# Fitting a Minibinder to a DNA Gyrase Inhibitor

Our target was the DNA gyrase inhibitor from Pectobacterium carotovorum subsp. carotovorum. Its site brought together helices, strands and loops, mixing aromatic side chains with charged ones. Every structure and effect on binding here came from computation, not from experiment.

Here is the target: MSIRIELAESMEVLSLRVVGPYYEKIPQGFDEILSWAREHHLSIDKSLAFYWDDPSKVEADELRADVAITCKEMPSTLPEDVGIRREVIPGGLYAVTHTIVENGDFAKAWDDFYKAINAQGYCPAGDICYESYLCDGSNGKWDIEIWQSVEAAN

And here is the starting binder, a helical protein of 93 residues: SSRRLNRTRNDTFNLMFMLRFLPELNVRLLEVASVDVLADVYVAARERFGNDADRILAVFERIADEMEAAGPDAYEDDDERLDAALDIVEAFQ

Here is the predicted structure of the unmutated complex.
Amino acid sequence: MSIRIELAESMEVLSLRVVGPYYEKIPQGFDEILSWAREHHLSIDKSLAFYWDDPSKVEADELRADVAITCKEMPSTLPEDVGIRREVIPGGLYAVTHTIVENGDFAKAWDDFYKAINAQGYCPAGDICYESYLCDGSNGKWDIEIWQSVEAAN
Amino acid sequence: SSRRLNRTRNDTFNLMFMLRFLPELNVRLLEVASVDVLADVYVAARERFGNDADRILAVFERIADEMEAAGPDAYEDDDERLDAALDIVEAFQ
Repeated sequence: MSIRIELAESMEVLSLRVVGPYYEKIPQGFDEILSWAREHHLSIDKSLAFYWDDPSKVEADELRADVAITCKEMPSTLPEDVGIRREVIPGGLYAVTHTIVENGDFAKAWDDFYKAINAQGYCPAGDICYESYLCDGSNGKWDIEIWQSVEAAN
Repeated sequence: SSRRLNRTRNDTFNLMFMLRFLPELNVRLLEVASVDVLADVYVAARERFGNDADRILAVFERIADEMEAAGPDAYEDDDERLDAALDIVEAFQ
């Protein structure tokens, strides 16, 4: 797996927290934030999912993730009665890969990604890991970027 | 088929996003039907069950079970696969 190490700038997102089983809550979260963005005529650049918990270690009903978008023009006001928030993802050092995931084998993609991070002399640092979606998965293949905050291994 | 519903790009994305977390079911479903068929079925399941993700998951598991048991020669084309899967959605408790 080919990766790059990038000194990234901070990124402003609109995000919506979901709590519960990822297979259930993340699609519902995307349906909500994407429908909202369309109703408000926003020009979406990126669709992202931030993962804050490991499903192998945290009960399904307690799993935390954020669904998020970036926009060319950020809205001046947000609805008071929805959970959509304006947030800044910190800049700094990230490992990044652009990959195509086939047959839903995301576990292999993440495993290969972390092996490549270590092979280049880096390790995960901080809590930021996310996926950026370049397609809708409609051909059984996911064209994505995977991002992880990192530091040089000592 | 007259049973096809109007899909949005969100519907295909959300189907495939649900399945990305269920890799065994994902593989099983793609062996018995195309993404286009499964996305149309997903719209029908959402229309019938709303936000009841457990029932939506359960009906897709039933679809995988029944269409695997019927075998690859049971269906001539995607319209027959869609009709079979929609019948399962309509009958599901």

Each mutant was made from the best design so far, the incumbent, and compared with it. All substitutions were in the binder.

## The first helix and its neighbours

We began with M to Y at position 18, where methionine lay against target Y23. For this variant, the predicted strength of binding persisted, and the starting design stayed. The tyrosine touched target P27 instead, apparently an even trade.

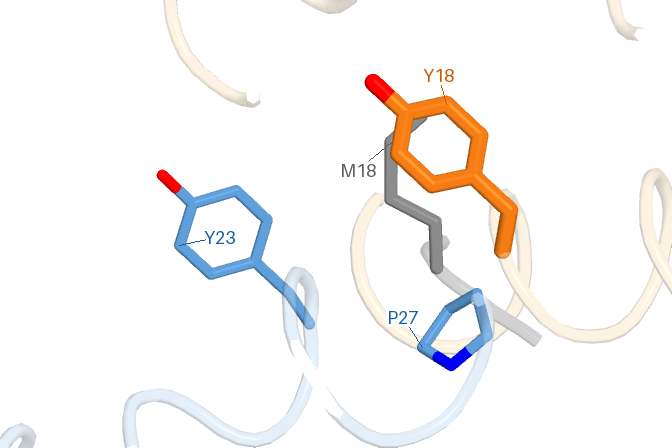
M to Y at position 18 near target Y23 and P27, with the old side chain gray, the new orange and target residues blue. Each close-up shows one of several predicted models, with close polar atoms joined by dashes; the discussion ignores those that don't recur across predictions.

The next mutant combined M to Y at position 18, N to F at position 26 and A to S at position 74. Binder N26 had grazed target N103 and G104, while A74 had no steady contact. Once these were introduced, the design became a far tighter binder in the prediction, and the new incumbent. Binder F26 rested on those same loop residues and Y18 on target P27. Covering the loop with a ring plausibly helped, but F26 was never tested alone.

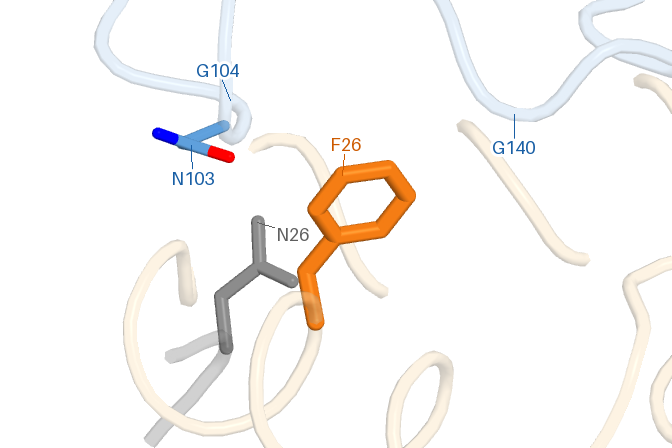
N to F at position 26, with target N103, G104 and G140.

Then came F to M at position 17, whose ring had touched target I26, F30 and Y133. Once it was made, the modelled interaction was strengthened, and we carried it forward. Methionine met target P27, F30 and Y133; perhaps this hydrophobic patch took a smaller side chain more comfortably than a rigid ring.

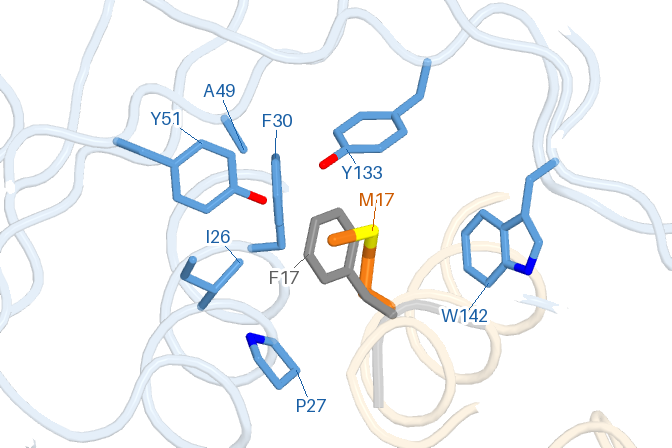
F to M at position 17, among target I26, P27, F30, Y133 and W142.

R to P at position 9 replaced an arginine that only brushed target D136. It was worth a look, because it didn't move predicted binding, so the incumbent stayed. Proline brushed the same residue. It usually disrupts helices, but was probably tolerated so near the start of this one.

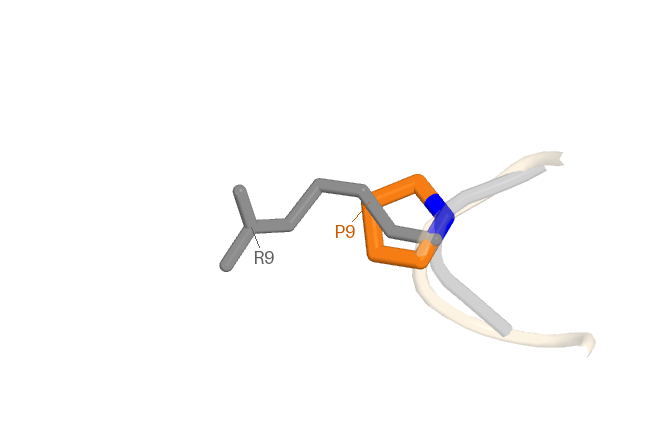
R to P at position 9, with no target residue close enough to draw.

Next was R to I at position 20. The arginine had a salt bridge to target E131, a hydrogen bond to Y51, and contact with F106 and W142. When isoleucine was introduced, the predicted complex was far weaker, and the mutant was dropped. Isoleucine still touched F106 and W142, so the missing polar bonds were the likely cost.

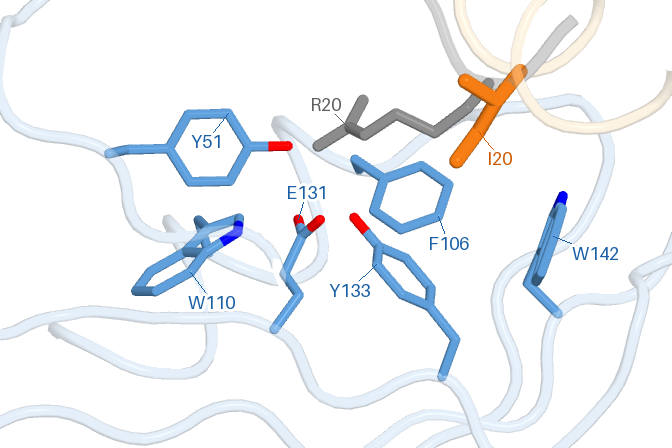
R to I at position 20, with target Y51, F106, E131 and W142.

## Helices facing the target's glycine-rich loop

We then tried T to D at position 8, Y to F at position 18 and V to I at position 35. The old residues had touched target R38, P27 and S138, respectively. With these applied, predicted binding was reduced, and none was kept. Binder D8 formed a salt bridge with target R38 and I35 added target G140, but F18 only skimmed target Y23 and P27. We could not single out a culprit.

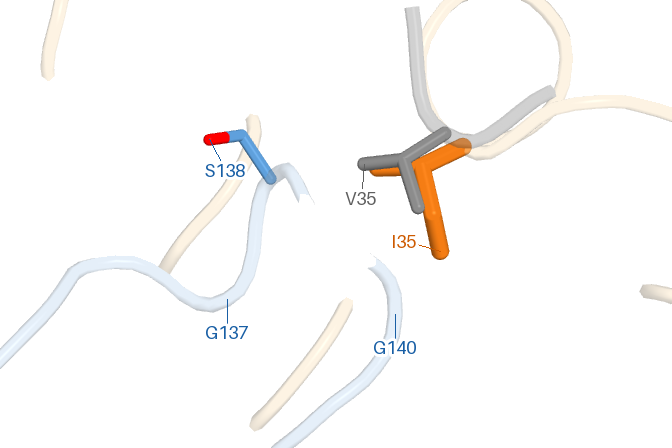
V to I at position 35, beside target G137, S138 and G140.

L to G at position 30 removed a leucine that scarcely reached target G140. For this variant, the computed strength of binding grew slightly, making it the incumbent. Glycine had no lasting contact, but binder F13 and M17 both gained contact with target W142. Removing bulk may have let the first helix settle differently.

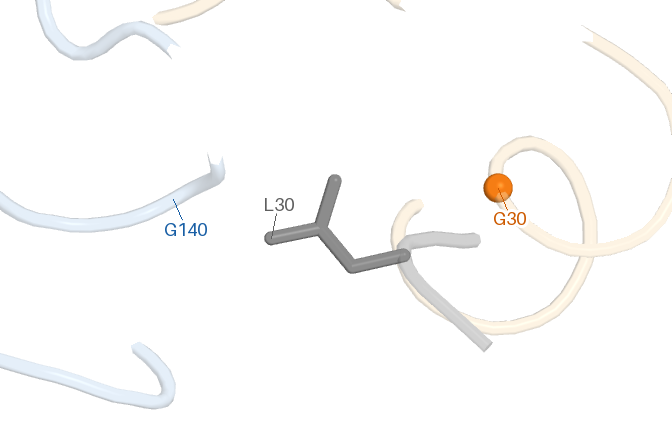
L to G at position 30, near target G140.

## The hydrophobic patch and its edges

Next came M to I at position 17, E to I at position 66 and L to V at position 86. Only the methionine had steady partners: target I26, P27, F30, Y133 and W142. Once these were introduced, the design was predicted to bind neither more tightly nor more weakly, and the incumbent remained. Binder I17 kept those partners except W142, suggesting that another aliphatic side chain could serve.

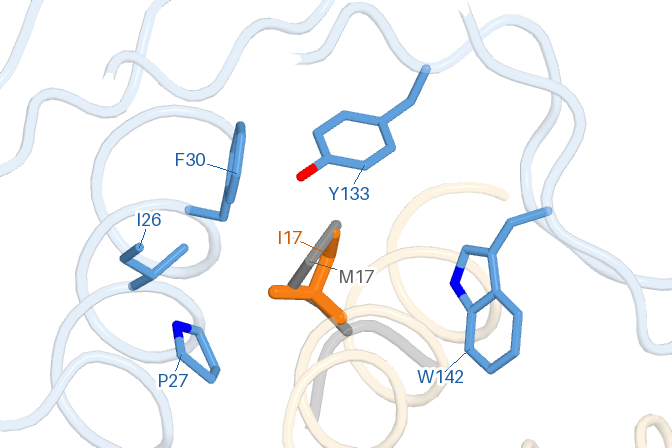
M to I at position 17, among target I26, P27, F30, Y133 and W142.

N to M at position 10 changed a residue lying against target L34. Once it was made, the modelled interaction was undermined, so asparagine stayed. Methionine reached both target L34 and S35. Binder R20 lost a hydrogen bond to target Y133, but that had also happened in the previous mutant without harm, so the contacts left this result unexplained.

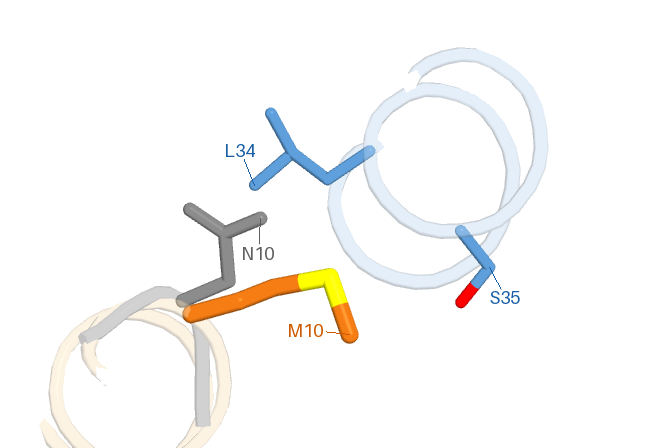
N to M at position 10, beside target L34 and S35.

Another mutant joined N to V at position 10, F to Y at position 26 and D to N at position 52. The originals had touched target L34, G140 and, faintly, Q28, respectively. This set merited a look because it left computed binding about level; it was not adopted. Valine kept L34, and tyrosine added a hydrogen bond to the G140 backbone. Such a bond may gain little when it merely replaces one to water.

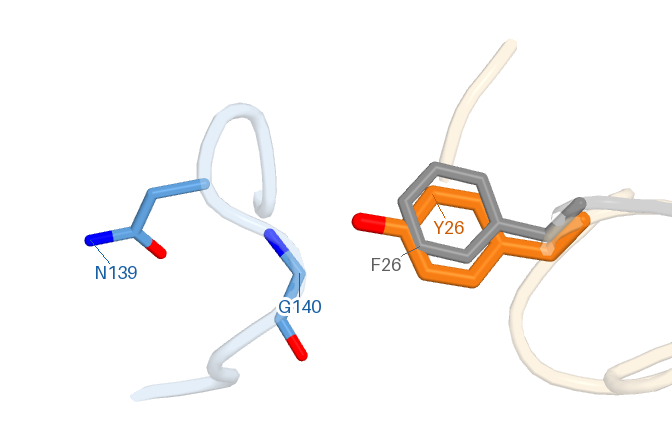
F to Y at position 26, with target N139 and G140.

Then we had T to S at position 8, N to L at position 14 and M to Q at position 17. The old residues had met target R38, D31 and the hydrophobic patch, respectively. When these were introduced, the predicted complex was about as tight, and the incumbent held. Serine barely reached R38 and glutamine lost target I26 and W142, while leucine gained target F30. Gains and losses may have cancelled.

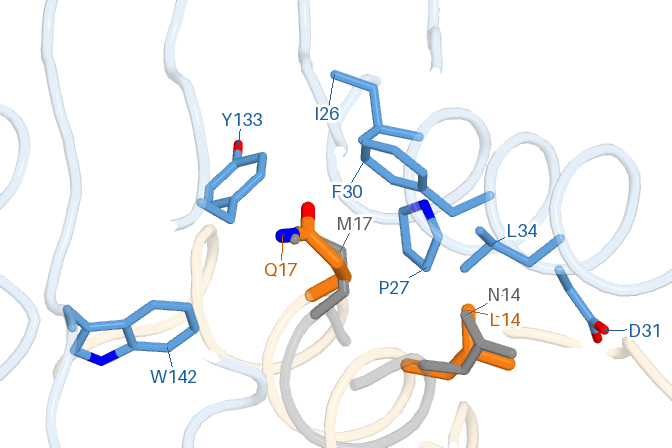
M to Q at position 17 and N to L at position 14, near target P27, F30, D31 and Y133.

## Along the target helix bearing P27 and D31

Y to M at position 18 restored the starting residue where tyrosine lay on target P27. With it applied, binding was maintained in the prediction, and the incumbent kept its tyrosine. Methionine covered P27 too, suggesting that the ring was dispensable.

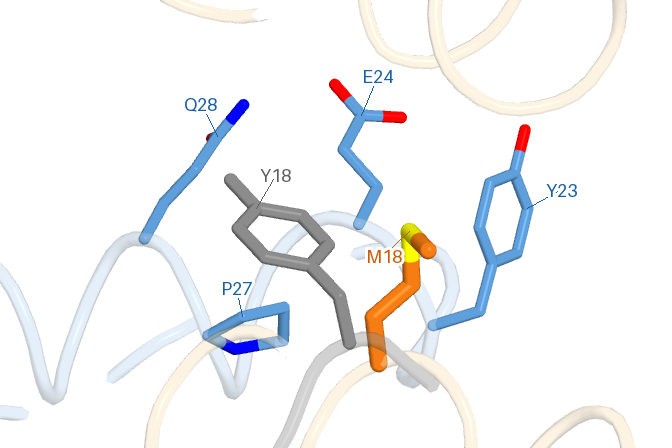
Y to M at position 18, near target Y23, E24, P27 and Q28.

Y to R at position 18 replaced that same ring on target P27. For this variant, the predicted strength of binding shrank sharply, and it was discarded. Arginine kept P27 and formed a salt bridge with target D31, but binder N51 lost its hydrogen bonds and packing with target Q28. Binder R46 already paired with D31, so a second arginine may have crowded the area and displaced the N51 loop.

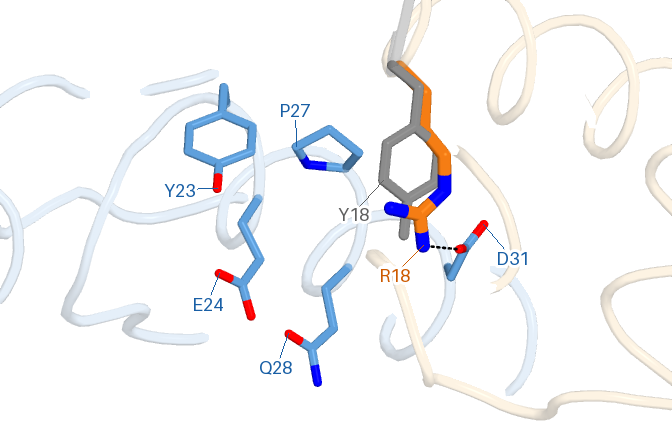
Y to R at position 18, near target P27, Q28 and D31.

We next combined T to E at position 8, N to L at position 14 and A to L at position 45. Threonine had touched target R38 and asparagine target D31; alanine had no steady partner. Once these were introduced, the binder was expected to be neither tighter nor weaker, and the incumbent stood. Glutamate formed a salt bridge with R38 and binder L14 added target F30, perhaps offset by binder F13 and M17 losing target W142.

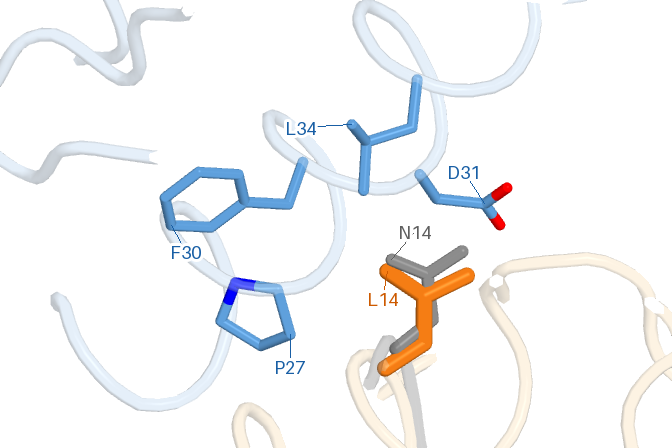
N to L at position 14, with target P27, F30, D31 and L34.

N to A at position 51 trimmed a loop residue that hydrogen bonded with target Q28 and leaned on both Q28 and D31. Once it was made, the modelled interaction was preserved as in the incumbent, which stayed. Alanine retained only the hydrogen bond from its backbone to Q28, so the asparagine side chain probably contributed little.

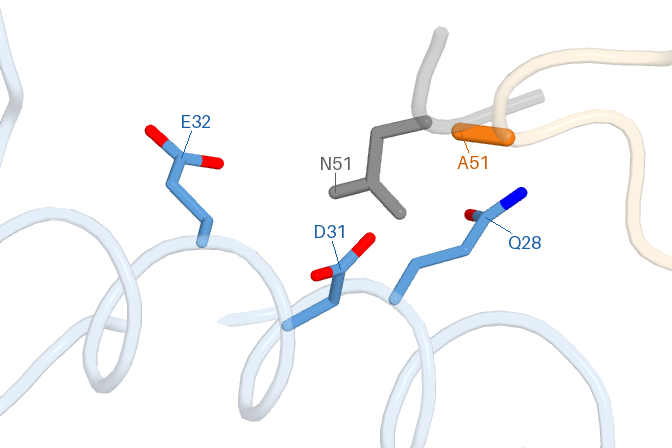
N to A at position 51, beside target Q28, D31 and E32.

## The interface as a whole

The best design carried F to M at position 17, M to Y at position 18, N to F at position 26, L to G at position 30 and A to S at position 74. It was predicted to bind far better than the start, with a confidently modelled interface.

Here is its sequence: SSRRLNRTRNDTFNLMMYLRFLPELFVRLGEVASVDVLADVYVAARERFGNDADRILAVFERIADEMEAAGPDSYEDDDERLDAALDIVEAFQ

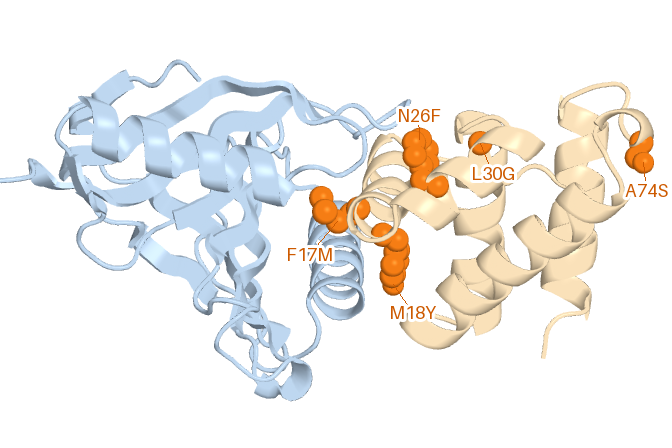
The final complex, with the target pale blue, the binder pale orange and side chains that differ from the start as orange spheres.

So what did this target want? The predictions favored a first helix that laid binder F13, M16, M17 and F21 across target Y23, I26, P27, F30, Y133 and W142. They strongly favored arginine over isoleucine at position 20, where it bonded to target E131 and Y51. Position 17 did better with methionine than phenylalanine, and position 18 accepted tyrosine or methionine. Beside the target's loops, an aromatic residue at position 26 accompanied the largest gain, and glycine at position 30 helped slightly.

The predictions argued against removing the polar bonds at position 20, placing arginine at position 18, or putting methionine at position 10. They also gave no reason to chase extra salt bridges to target R38 or D31: no mutant that introduced one at position 8 or 18 beat the incumbent.